# Mutations at an antibody interface with an ArsR family regulator

An arginine in a basic loop of the target, an ArsR family transcriptional regulator from Streptomycetaceae, meets both chains of an antibody Fv. All structures and outcomes described here are computed predictions, and real binding may differ.

Target: MSQEVLERLREASVPVFGNRYRAELMLALASADGRGVCLGDLAVARQVQASVYHAPMRALVEAGLARKLPRTVGERRRWYRRSDDDALWQCLADLLSRLAQAPVPMRVG

Starting Fv: VH: QVQLVQSGAEVKKPGSSVKVSCKASGYTFTDGDIEWVRQAPGQGLEWMGIIYPSDGKTDYNQRFKGRVTITADESTSTAYMELSSLRSEDTAVYYCAREDPETDTPMGLWGQGTLVTVSS VL: DIVMTQTPLSLSVTPGQPASISCRSSQSLLEGDGDTDLHWYLQKPGQSPQLLIYEISNRASGVPDRFSGSGSGTDFTLKISRVEAEDVGVYYCMQAIENPVTFGQGTKLEIK

Predicted complex (target, then binder):
């Protein structure tokens, strides 16, 4: 994902989802393989601090849209997975893809 | 409010065992990992191990291999650390700690500590 | 094991003056976490350690803004812009990127 697409998502994510990083986080959950999402690895890939993802991920877990996975022995990184509602996540993924491609309206001031 | 309350101080003889308890309240016990750290008098902090209360799995500092056992009892929301074959150099304050619930930061909350004195 | 080395081990500061504590890891802490899993703890006299700074630069709840953290890779710094009497204690850096979790040796801060 290009930095241009990431910034478009972040700009849309504030008015749509109330958090600058929620849209890209949900897209990562939708796109993840069976291992899910590690916030540290995502942060490296997205050139942000992992701390930006803590609040939006906690909200997704509270809403039942994601779950925190148990750690394996020797692994200190925290992994998350989307819920098993495939139809819901297909709808979310389509929405997020359209937001990433849509032009962001010019803002005054 | 999240709290970790530990059992009281103990005086032990070399070769014996000690079991320190850590009772958690104010959160769902299985949501957070419990870690154990000790501090000998006038010394720094030394990590002992971790338990994942959701499935009871553990990982230990290799320095204590074979002597440390960490367990948890979900029904009482209590974790335990047992140190066997005690030596005088095991005299220390033993802490339990859990991750901060807001940021998932390791050892964001600490128990009050339990002094274990090992003397002949 | 990742070795954490703090300097200085002891620091005596006049109230109102700045303080700086350095922490160096034996290997890069960037692996497996985008923000280095490096944290700072303060142990005030007679108390349990308390979280001060998490993930290099984020202040824990209730921590005054005179505390700041910075660094990357293997070199990290805790700064206090104006030391106050309540800041006395021992400061520890800690890595949690892998087990065993390891702490620096501690830096004792005293008021001159």
């Amino acid at each position: 994902m290009s930095q241009e697409v990431l910034e478009r998502l972040r700009e849309a994510s504030v008015p749509v989802f109330g958090n600058r990083y929620r849209a890209e986080l949900m897209l990562a959950l939708a796109s993840a393989d069976g291992r899910g999402v590690c916030l540290g690895d995502l942060a490296v890939a997205r050139q942000v601090q992992a701390s930006v993802y803590h609040a939006p991920m906690r909200a997704l877990v509270e809403a039942g849209l994601a779950r925190k996975l148990p750690r394996t022995v020797g692994e200190r990184r925290r992994w998350y997975r989307r819920s098993d509602d495939d139809a819901l996540w297909q709808c979310l993924a389509d929405l997020l893809s359209r937001l990433a491609q849509a032009p962001v309206p010019m803002r005054v001031g | 409010q999240v709290q970790l309350v530990q059992s009281g101080a103990e005086v032990k003889k070399p070769g014996s065992s000690v079991k320190v308890s850590c009772k958690a309240s104010g959160y769902t016990f299985t949501d957070g990992d419990i870690e154990w750290v000790r501090q000998a008098p006038g010394q720094g902090l030394e990590w002992m191990g971790i338990i994942y209360p959701s499935d009871g799995k553990t990982d230990y500092n290799q320095r204590f291999k074979g002597r440390v056992t960490i367990t948890a009892d979900e029904s009482t929301s209590t974790a335990y650390m047992e140190l066997s074959s005690l030596r005088s150099e095991d005299t220390a304050v033993y802490y339990c700690a859990r991750e901060d619930p807001e940021t998932d930061t390791p050892m964001g909350l600490w128990g009050q500590g339990t002094l274990v004195t090992v003397s002949s | 094991d990742i070795v954490m080395t703090q300097t200085p081990l002891s620091l005596s500061v006049t109230p109102g003056q700045p303080a700086s504590i350095s922490c160096r890891s034996s290997q890069s802490l960037l692996e497996g976490d985008g923000d280095t899993d490096l944290h700072w703890y303060l142990q005030k006299p007679g108390q349990s350690p308390q979280l001060l700074i998490y993930e290099i630069s984020n202040r824990a709840s209730g921590v005054p803004d005179r505390f700041s953290g910075s660094g990357s890779g293997t070199d990290f710094t805790l700064k206090i812009s104006r030391v106050e009497a309540e800041d006395v204690g021992v400061y520890y850096c800690m890595q949690a990127i892998e087990n065993p979790v390891t702490f620096g040796q501690g830096t004792k801060l005293e008021i001159k």

That arginine, Arg76, pairs with heavy Glu35 and rests against light CDR3. Binder residues are marked heavy or light and numbered sequentially along each chain; unmarked residues are the target's. Each variant is compared with the template, the best design so far.

## Light CDR1 and the basic loop

Heavy Pro106Ser + light Asp35Asn changes a CDR3 proline that grazes Arg76 and a CDR1 aspartate that grazes Ala50. For this binder, the pair is predicted to help binding, and it is carried forward. Heavy Ser106 hydrogen-bonds to Arg76, and light Asn35 lies against Arg77. Either contact could account for the gain.

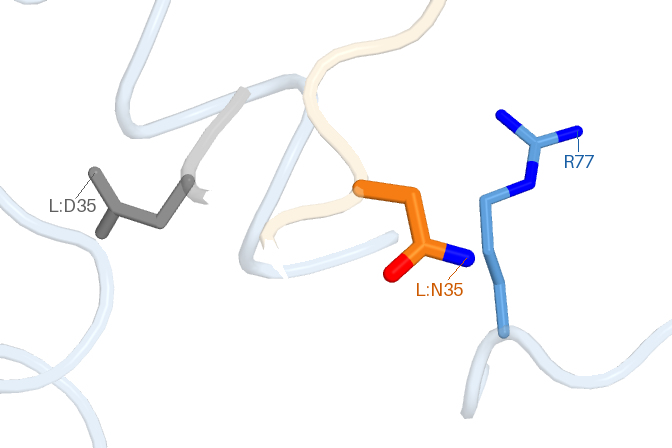
Light Asp35Asn near Arg77, with the old side chain (gray) overlaid on the new pose, the new side chain orange and the target blue. Dashes in these pictures mark polar contacts in a single prediction; the description keeps to bonds found in a majority of the models.

Heavy Thr103Pro + light Asp33Leu + light Val101Ala replaces a threonine against His54, an aspartate with no stable partner and a valine against Arg76. One would expect this variant to bind more weakly than the template. Heavy Pro103 and light Ala101 only brush those partners, and light Leu33 finds none, so looser packing may be responsible.

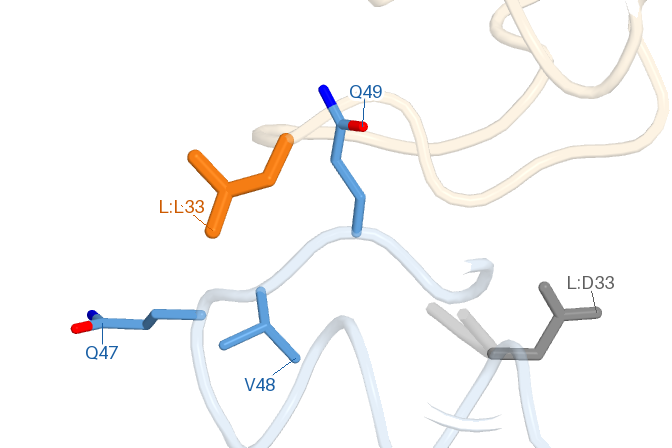
Light Asp33Leu with Gln47, Val48 and Gln49, the old binder overlaid on the new pose.

Heavy Pro53Leu + light Asp33Ala alters residues that lack stable target contacts. The prediction is improved binding, and this becomes the template. Heavy Leu53, in CDR2, remains unengaged, while light Ala33 skims Gly40, Asp41, Val44 and Arg77. Removing a carboxylate near Asp41 may relieve repulsion, although that mutation is not tested alone.

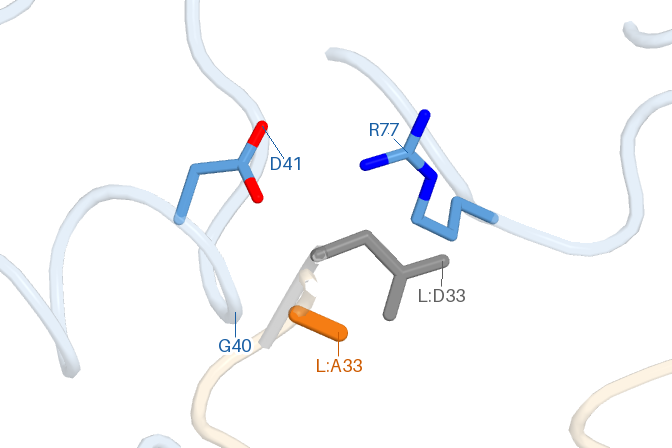
Light Asp33Ala with Gly40, Asp41 and Arg77.

## The heavy loops around Arg71

Heavy Asp31Tyr + heavy Tyr52Met + heavy Glu99His changes, respectively, a residue with a backbone hydrogen bond to Lys68, a ring covering Arg71 through Val73, and an acid bridging Arg71 and Arg78. Following these mutations, predicted binding is greatly reduced. The variant cannot be placed reliably on the target, so its contacts are unknown. Losing negative charge beside a basic loop is a plausible cause.

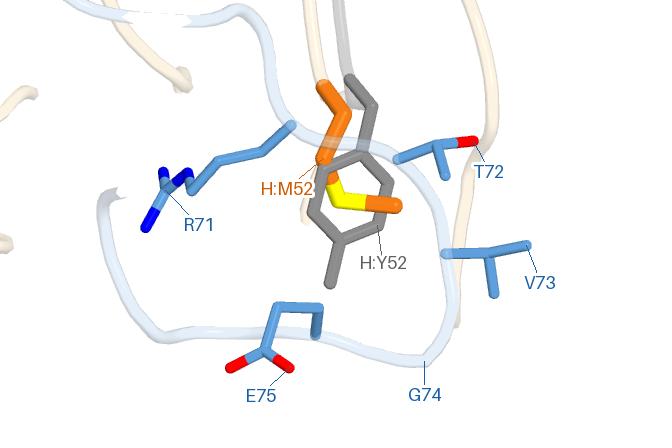
Heavy Tyr52Met with Arg71 through Glu75, the variant overlaid on the template's pose.

Heavy Asp55Asn + heavy Glu102His + light Asn99Arg replaces hydrogen-bond partners of Thr72, Arg58 and Arg76, respectively. This variant is modelled as a much weaker binder than the template. Heavy His102 keeps the backbone bond to Arg58, but heavy Asn55 releases Thr72. Light Arg99 touches Gly74 and brings positive charge close to Arg76, suggesting repulsion compounded by the loss of acids.

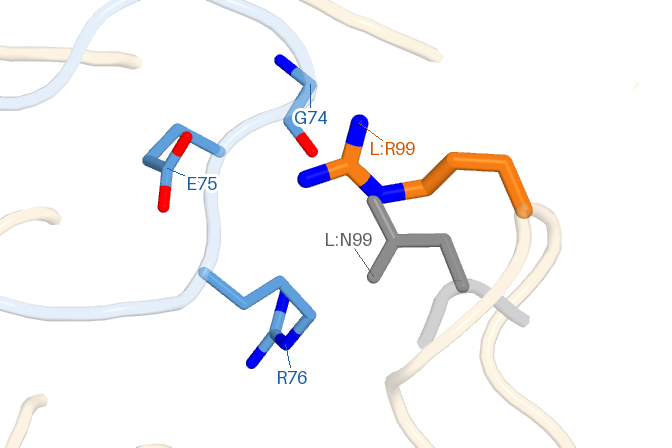
Light Asn99Arg with Gly74, Glu75 and Arg76.

Heavy Glu99Trp + light Asn58Thr changes the CDR3 acid bridging Arg71 and Arg78, and a CDR2 residue hydrogen-bonded to Ser51. For this binder, the pair is predicted to hinder binding severely. Light Thr58 retains its bond, whereas heavy Trp99 merely leans on Arg71, and heavy CDR2 loses hydrogen bonds to the loop. Aromatic packing seems a poor substitute for these salt bridges.

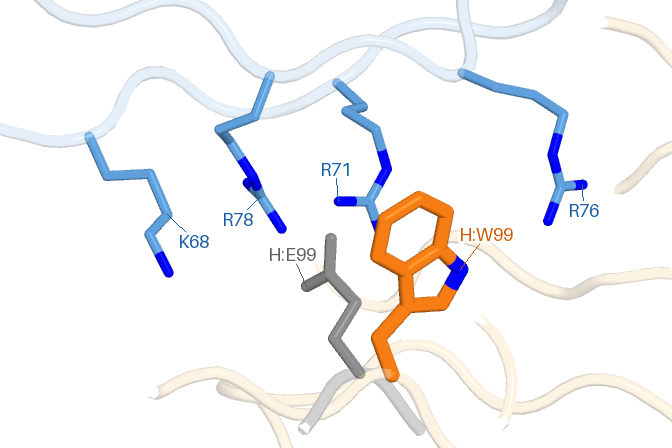
Heavy Glu99Trp with Lys68, Arg71, Arg76 and Arg78.

Heavy Ser54His + heavy Met107Leu replaces a serine that touches Pro70 and bonds to the Arg71 backbone, and a methionine without stable target contact. One would expect binding about as tight as that of the template, which is retained. Heavy His54 keeps only the Pro70 contact. A new hydrogen bond from heavy Tyr52 to the Gly74 backbone may compensate.

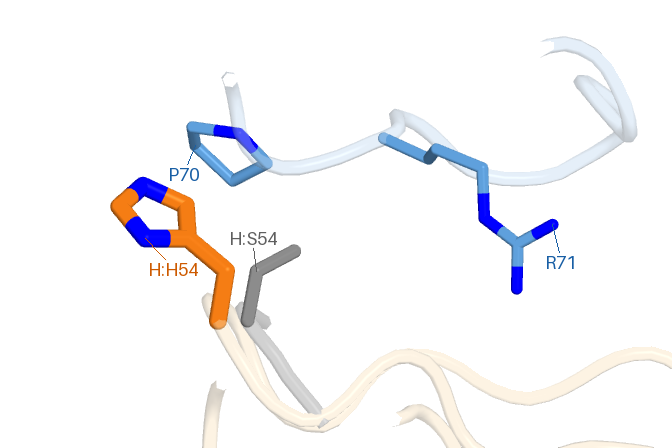
Heavy Ser54His with Pro70 and Arg71.

Heavy Tyr52Phe + light Ile97Thr alters the ring covering Arg71 through Val73 and a CDR3 residue grazing Arg76. The prediction is essentially unchanged binding, and the template stays. Heavy Phe52 covers the same stretch, suggesting that the hydroxyl is dispensable. Light Thr97 has no lasting contact.

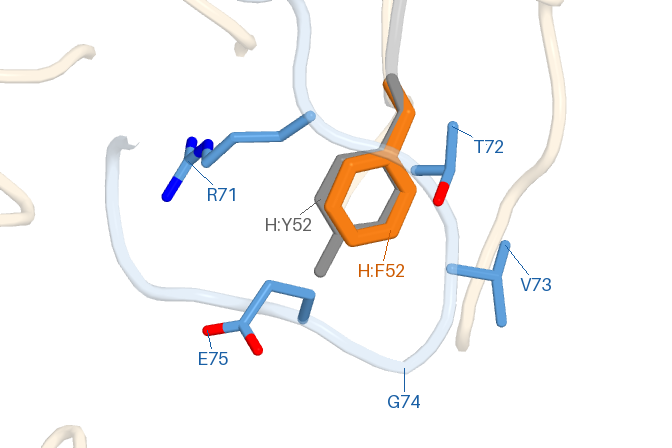
Heavy Tyr52Phe with Arg71 through Glu75.

## The flanks at Lys68, Arg77 and His54

Heavy Glu102Trp + heavy Asp104Tyr replaces CDR3 acids: the first has a backbone bond to Arg58, and the second pairs with Lys68 and hydrogen-bonds to Tyr80. Following these mutations, computed binding is reduced. Both new rings rest on Arg58, and heavy Tyr104 also engages Arg78. This packing apparently fails to repay the lost charge and the bonds to Lys68 and Tyr80.

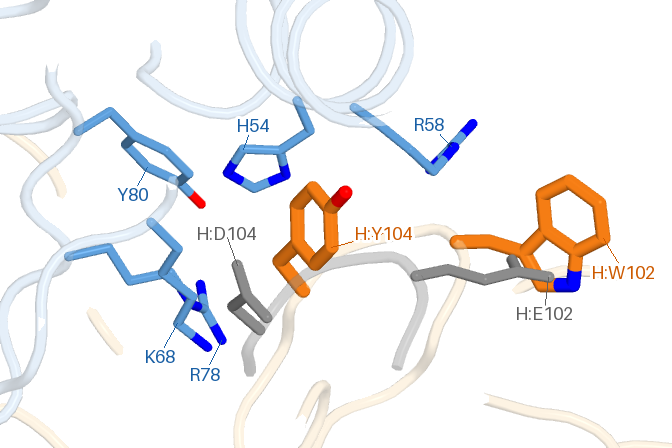
Heavy Glu102Trp + heavy Asp104Tyr with His54, Arg58, Lys68, Arg78 and Tyr80.

Light Glu31Leu + light Thr36Ser + light Ile56Val changes CDR1 and CDR2 residues with no persistent target contacts. This variant is a stronger predicted binder than the template and replaces it. Only light Leu31 reaches the target, settling against Arg77. Leucine may suit the aliphatic stem of arginine, but contacts also shift elsewhere, so credit cannot be assigned.

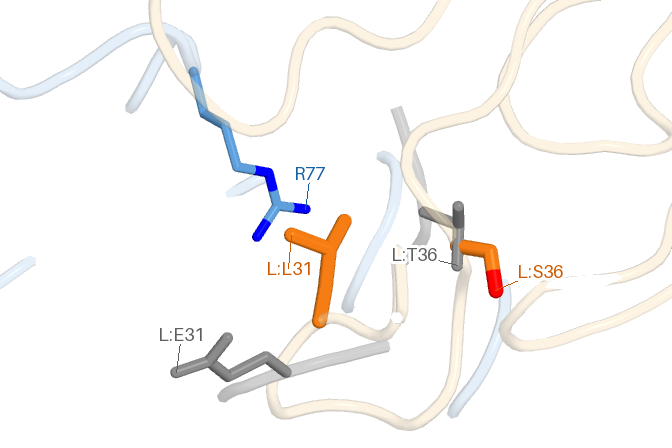
Light Glu31Leu + light Thr36Ser with Arg77, the old binder overlaid on the new pose.

Heavy Asp104Leu + light Tyr54Val replaces the acid contacting Lys68, Arg78 and Tyr80, and a framework tyrosine that touches Ala50 and hydrogen-bonds to Ser51 and His54. For this binder, the pair is expected to hinder binding greatly. The pose shifts, with heavy Leu104 against His54 and light Val54 disengaged. Neither side chain can form the former polar bonds, which probably help orient the Fv.

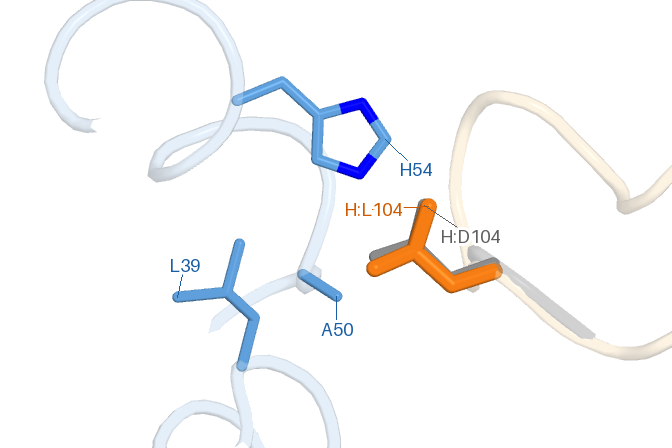
Heavy Asp104Leu with Leu39, Ala50 and His54, the old binder overlaid on the new pose.

## The arginine cluster and its rim

Heavy Asp33Tyr + light Ala96Ser changes a CDR1 acid bridging Arg71 and Arg78, and a CDR3 alanine holding Arg76 through packing and a backbone bond. Following these mutations, predicted binding is about the same, and the template stays. Heavy Tyr33 lies against Arg71 and Arg76, while light Ser96 only grazes Arg76. New salt bridges, from heavy Asp31 to Arg78 and heavy Asp104 to Arg71, may offset the losses.

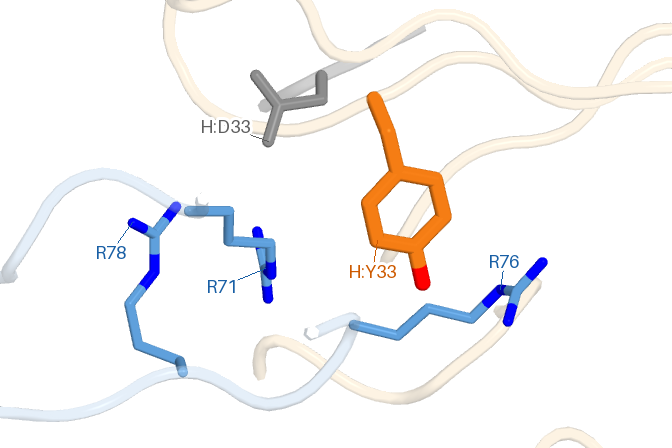
Heavy Asp33Tyr with Arg71, Arg76 and Arg78.

Heavy Ser54Asp + heavy Thr103Lys replaces the serine bonded to the Arg71 backbone and the threonine against His54. This variant is a far weaker predicted binder than the template. Heavy Asp54 pairs with Lys68 and Arg78, but the pose moves and heavy Lys103 has no steady partner. The new salt bridges may displace the Fv, or lysine may be unwelcome near this basic surface.

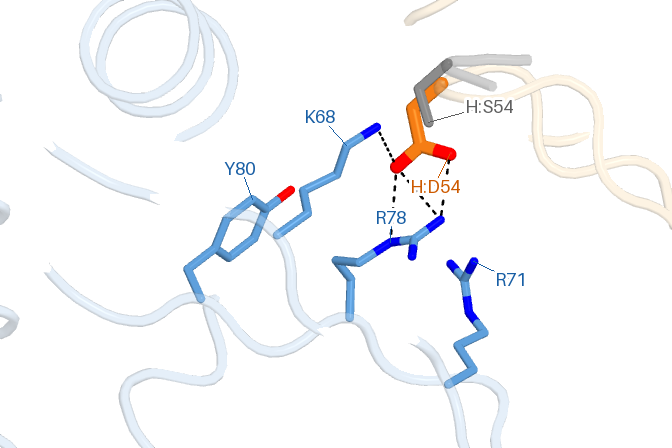
Heavy Ser54Asp with Lys68, Arg71, Arg78 and Tyr80, the old binder overlaid on the new pose.

Heavy Ser54Val + light Leu31Glu + light Asn99Asp changes the same serine, the leucine against Arg77 and the asparagine hydrogen-bonded to Arg76. One would expect weaker binding than with the template. Heavy Val54 touches Pro70, light Glu31 pairs with Arg77, and light Asp99 pairs with Arg76. Salt bridges from heavy Asp33 to Arg78 and heavy Glu99 to Lys68 disappear, however, perhaps outweighing the additions.

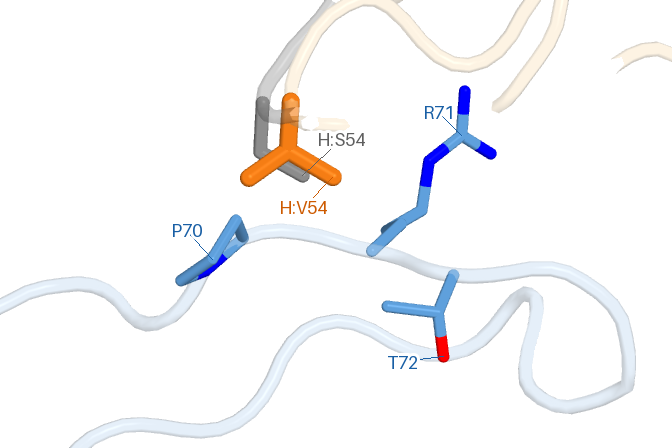
Heavy Ser54Val with Pro70, Arg71 and Thr72.

Heavy Ile50Glu + light Asn35Met replaces a CDR2 isoleucine skimming Arg71 and Arg76, and an asparagine that bonds to Asp41 and touches Val44. The prediction is weakened binding relative to the template. Heavy Glu50 bridges both arginines, while light Met35 moves to Ala50. Losing the Asp41 bond and the pairing of heavy Asp33 with Arg78 may cost more than the new acid returns.

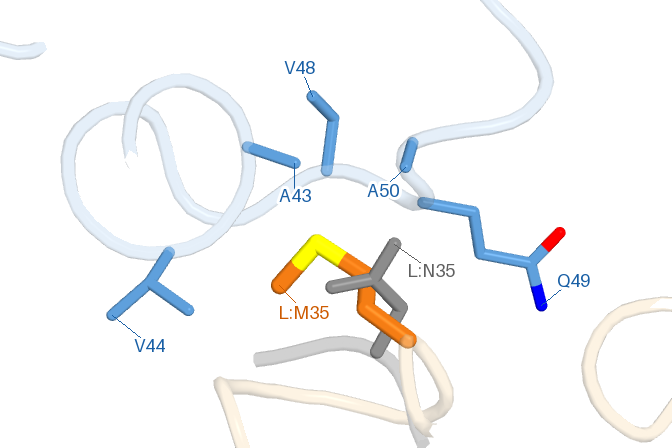
Light Asn35Met with Ala43, Val44, Val48, Gln49 and Ala50, the old binder overlaid on the new pose.

## The whole interface

The best design carries heavy Pro53Leu + heavy Pro106Ser + light Glu31Leu + light Asp33Ala + light Asp35Asn + light Thr36Ser + light Ile56Val. It is predicted to bind far better than the starting Fv, with moderate confidence in the modelled interface.

Final Fv: VH: QVQLVQSGAEVKKPGSSVKVSCKASGYTFTDGDIEWVRQAPGQGLEWMGIIYLSDGKTDYNQRFKGRVTITADESTSTAYMELSSLRSEDTAVYYCAREDPETDTSMGLWGQGTLVTVSS VL: DIVMTQTPLSLSVTPGQPASISCRSSQSLLLGAGNSDLHWYLQKPGQSPQLLIYEVSNRASGVPDRFSGSGSGTDFTLKISRVEAEDVGVYYCMQAIENPVTFGQGTKLEIK

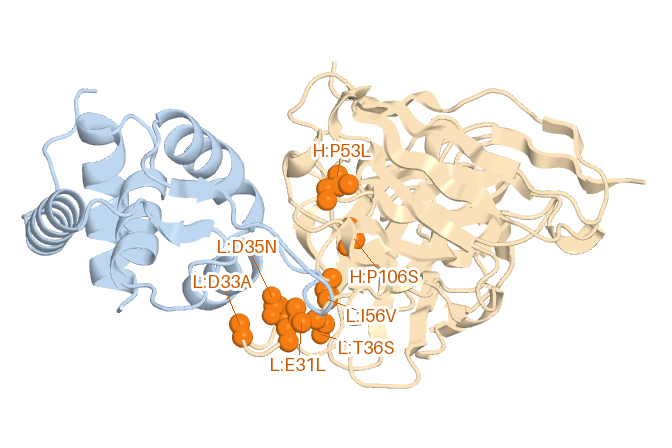
The final complex, with the target pale blue, the binder pale orange and side chains that differ from the start as orange spheres.

The predictions favor an acidic heavy chain facing Lys68, Arg71 and Arg78, particularly through heavy Glu99 and heavy Asp104; heavy Asp33 appears replaceable when neighboring acids compensate. Tyrosine or phenylalanine suits heavy position 52, over Arg71 through Val73. Arg76 is held by heavy Glu35, by the neutral polar side chains of heavy Ser106 and light Asn99, and by packing from light Val101.

At the rim, the favored residues are uncharged: light Leu31 against Arg77, light Ala33 and light Asn35 beside Asp41, and light Tyr54 and heavy Thr103 at His54. Because the mutations come in groups, these preferences remain inferences. The predictions argue against adding positive charge, replacing the central heavy CDR3 acids with bulky or hydrophobic residues, and gaining new salt bridges at the expense of established contacts.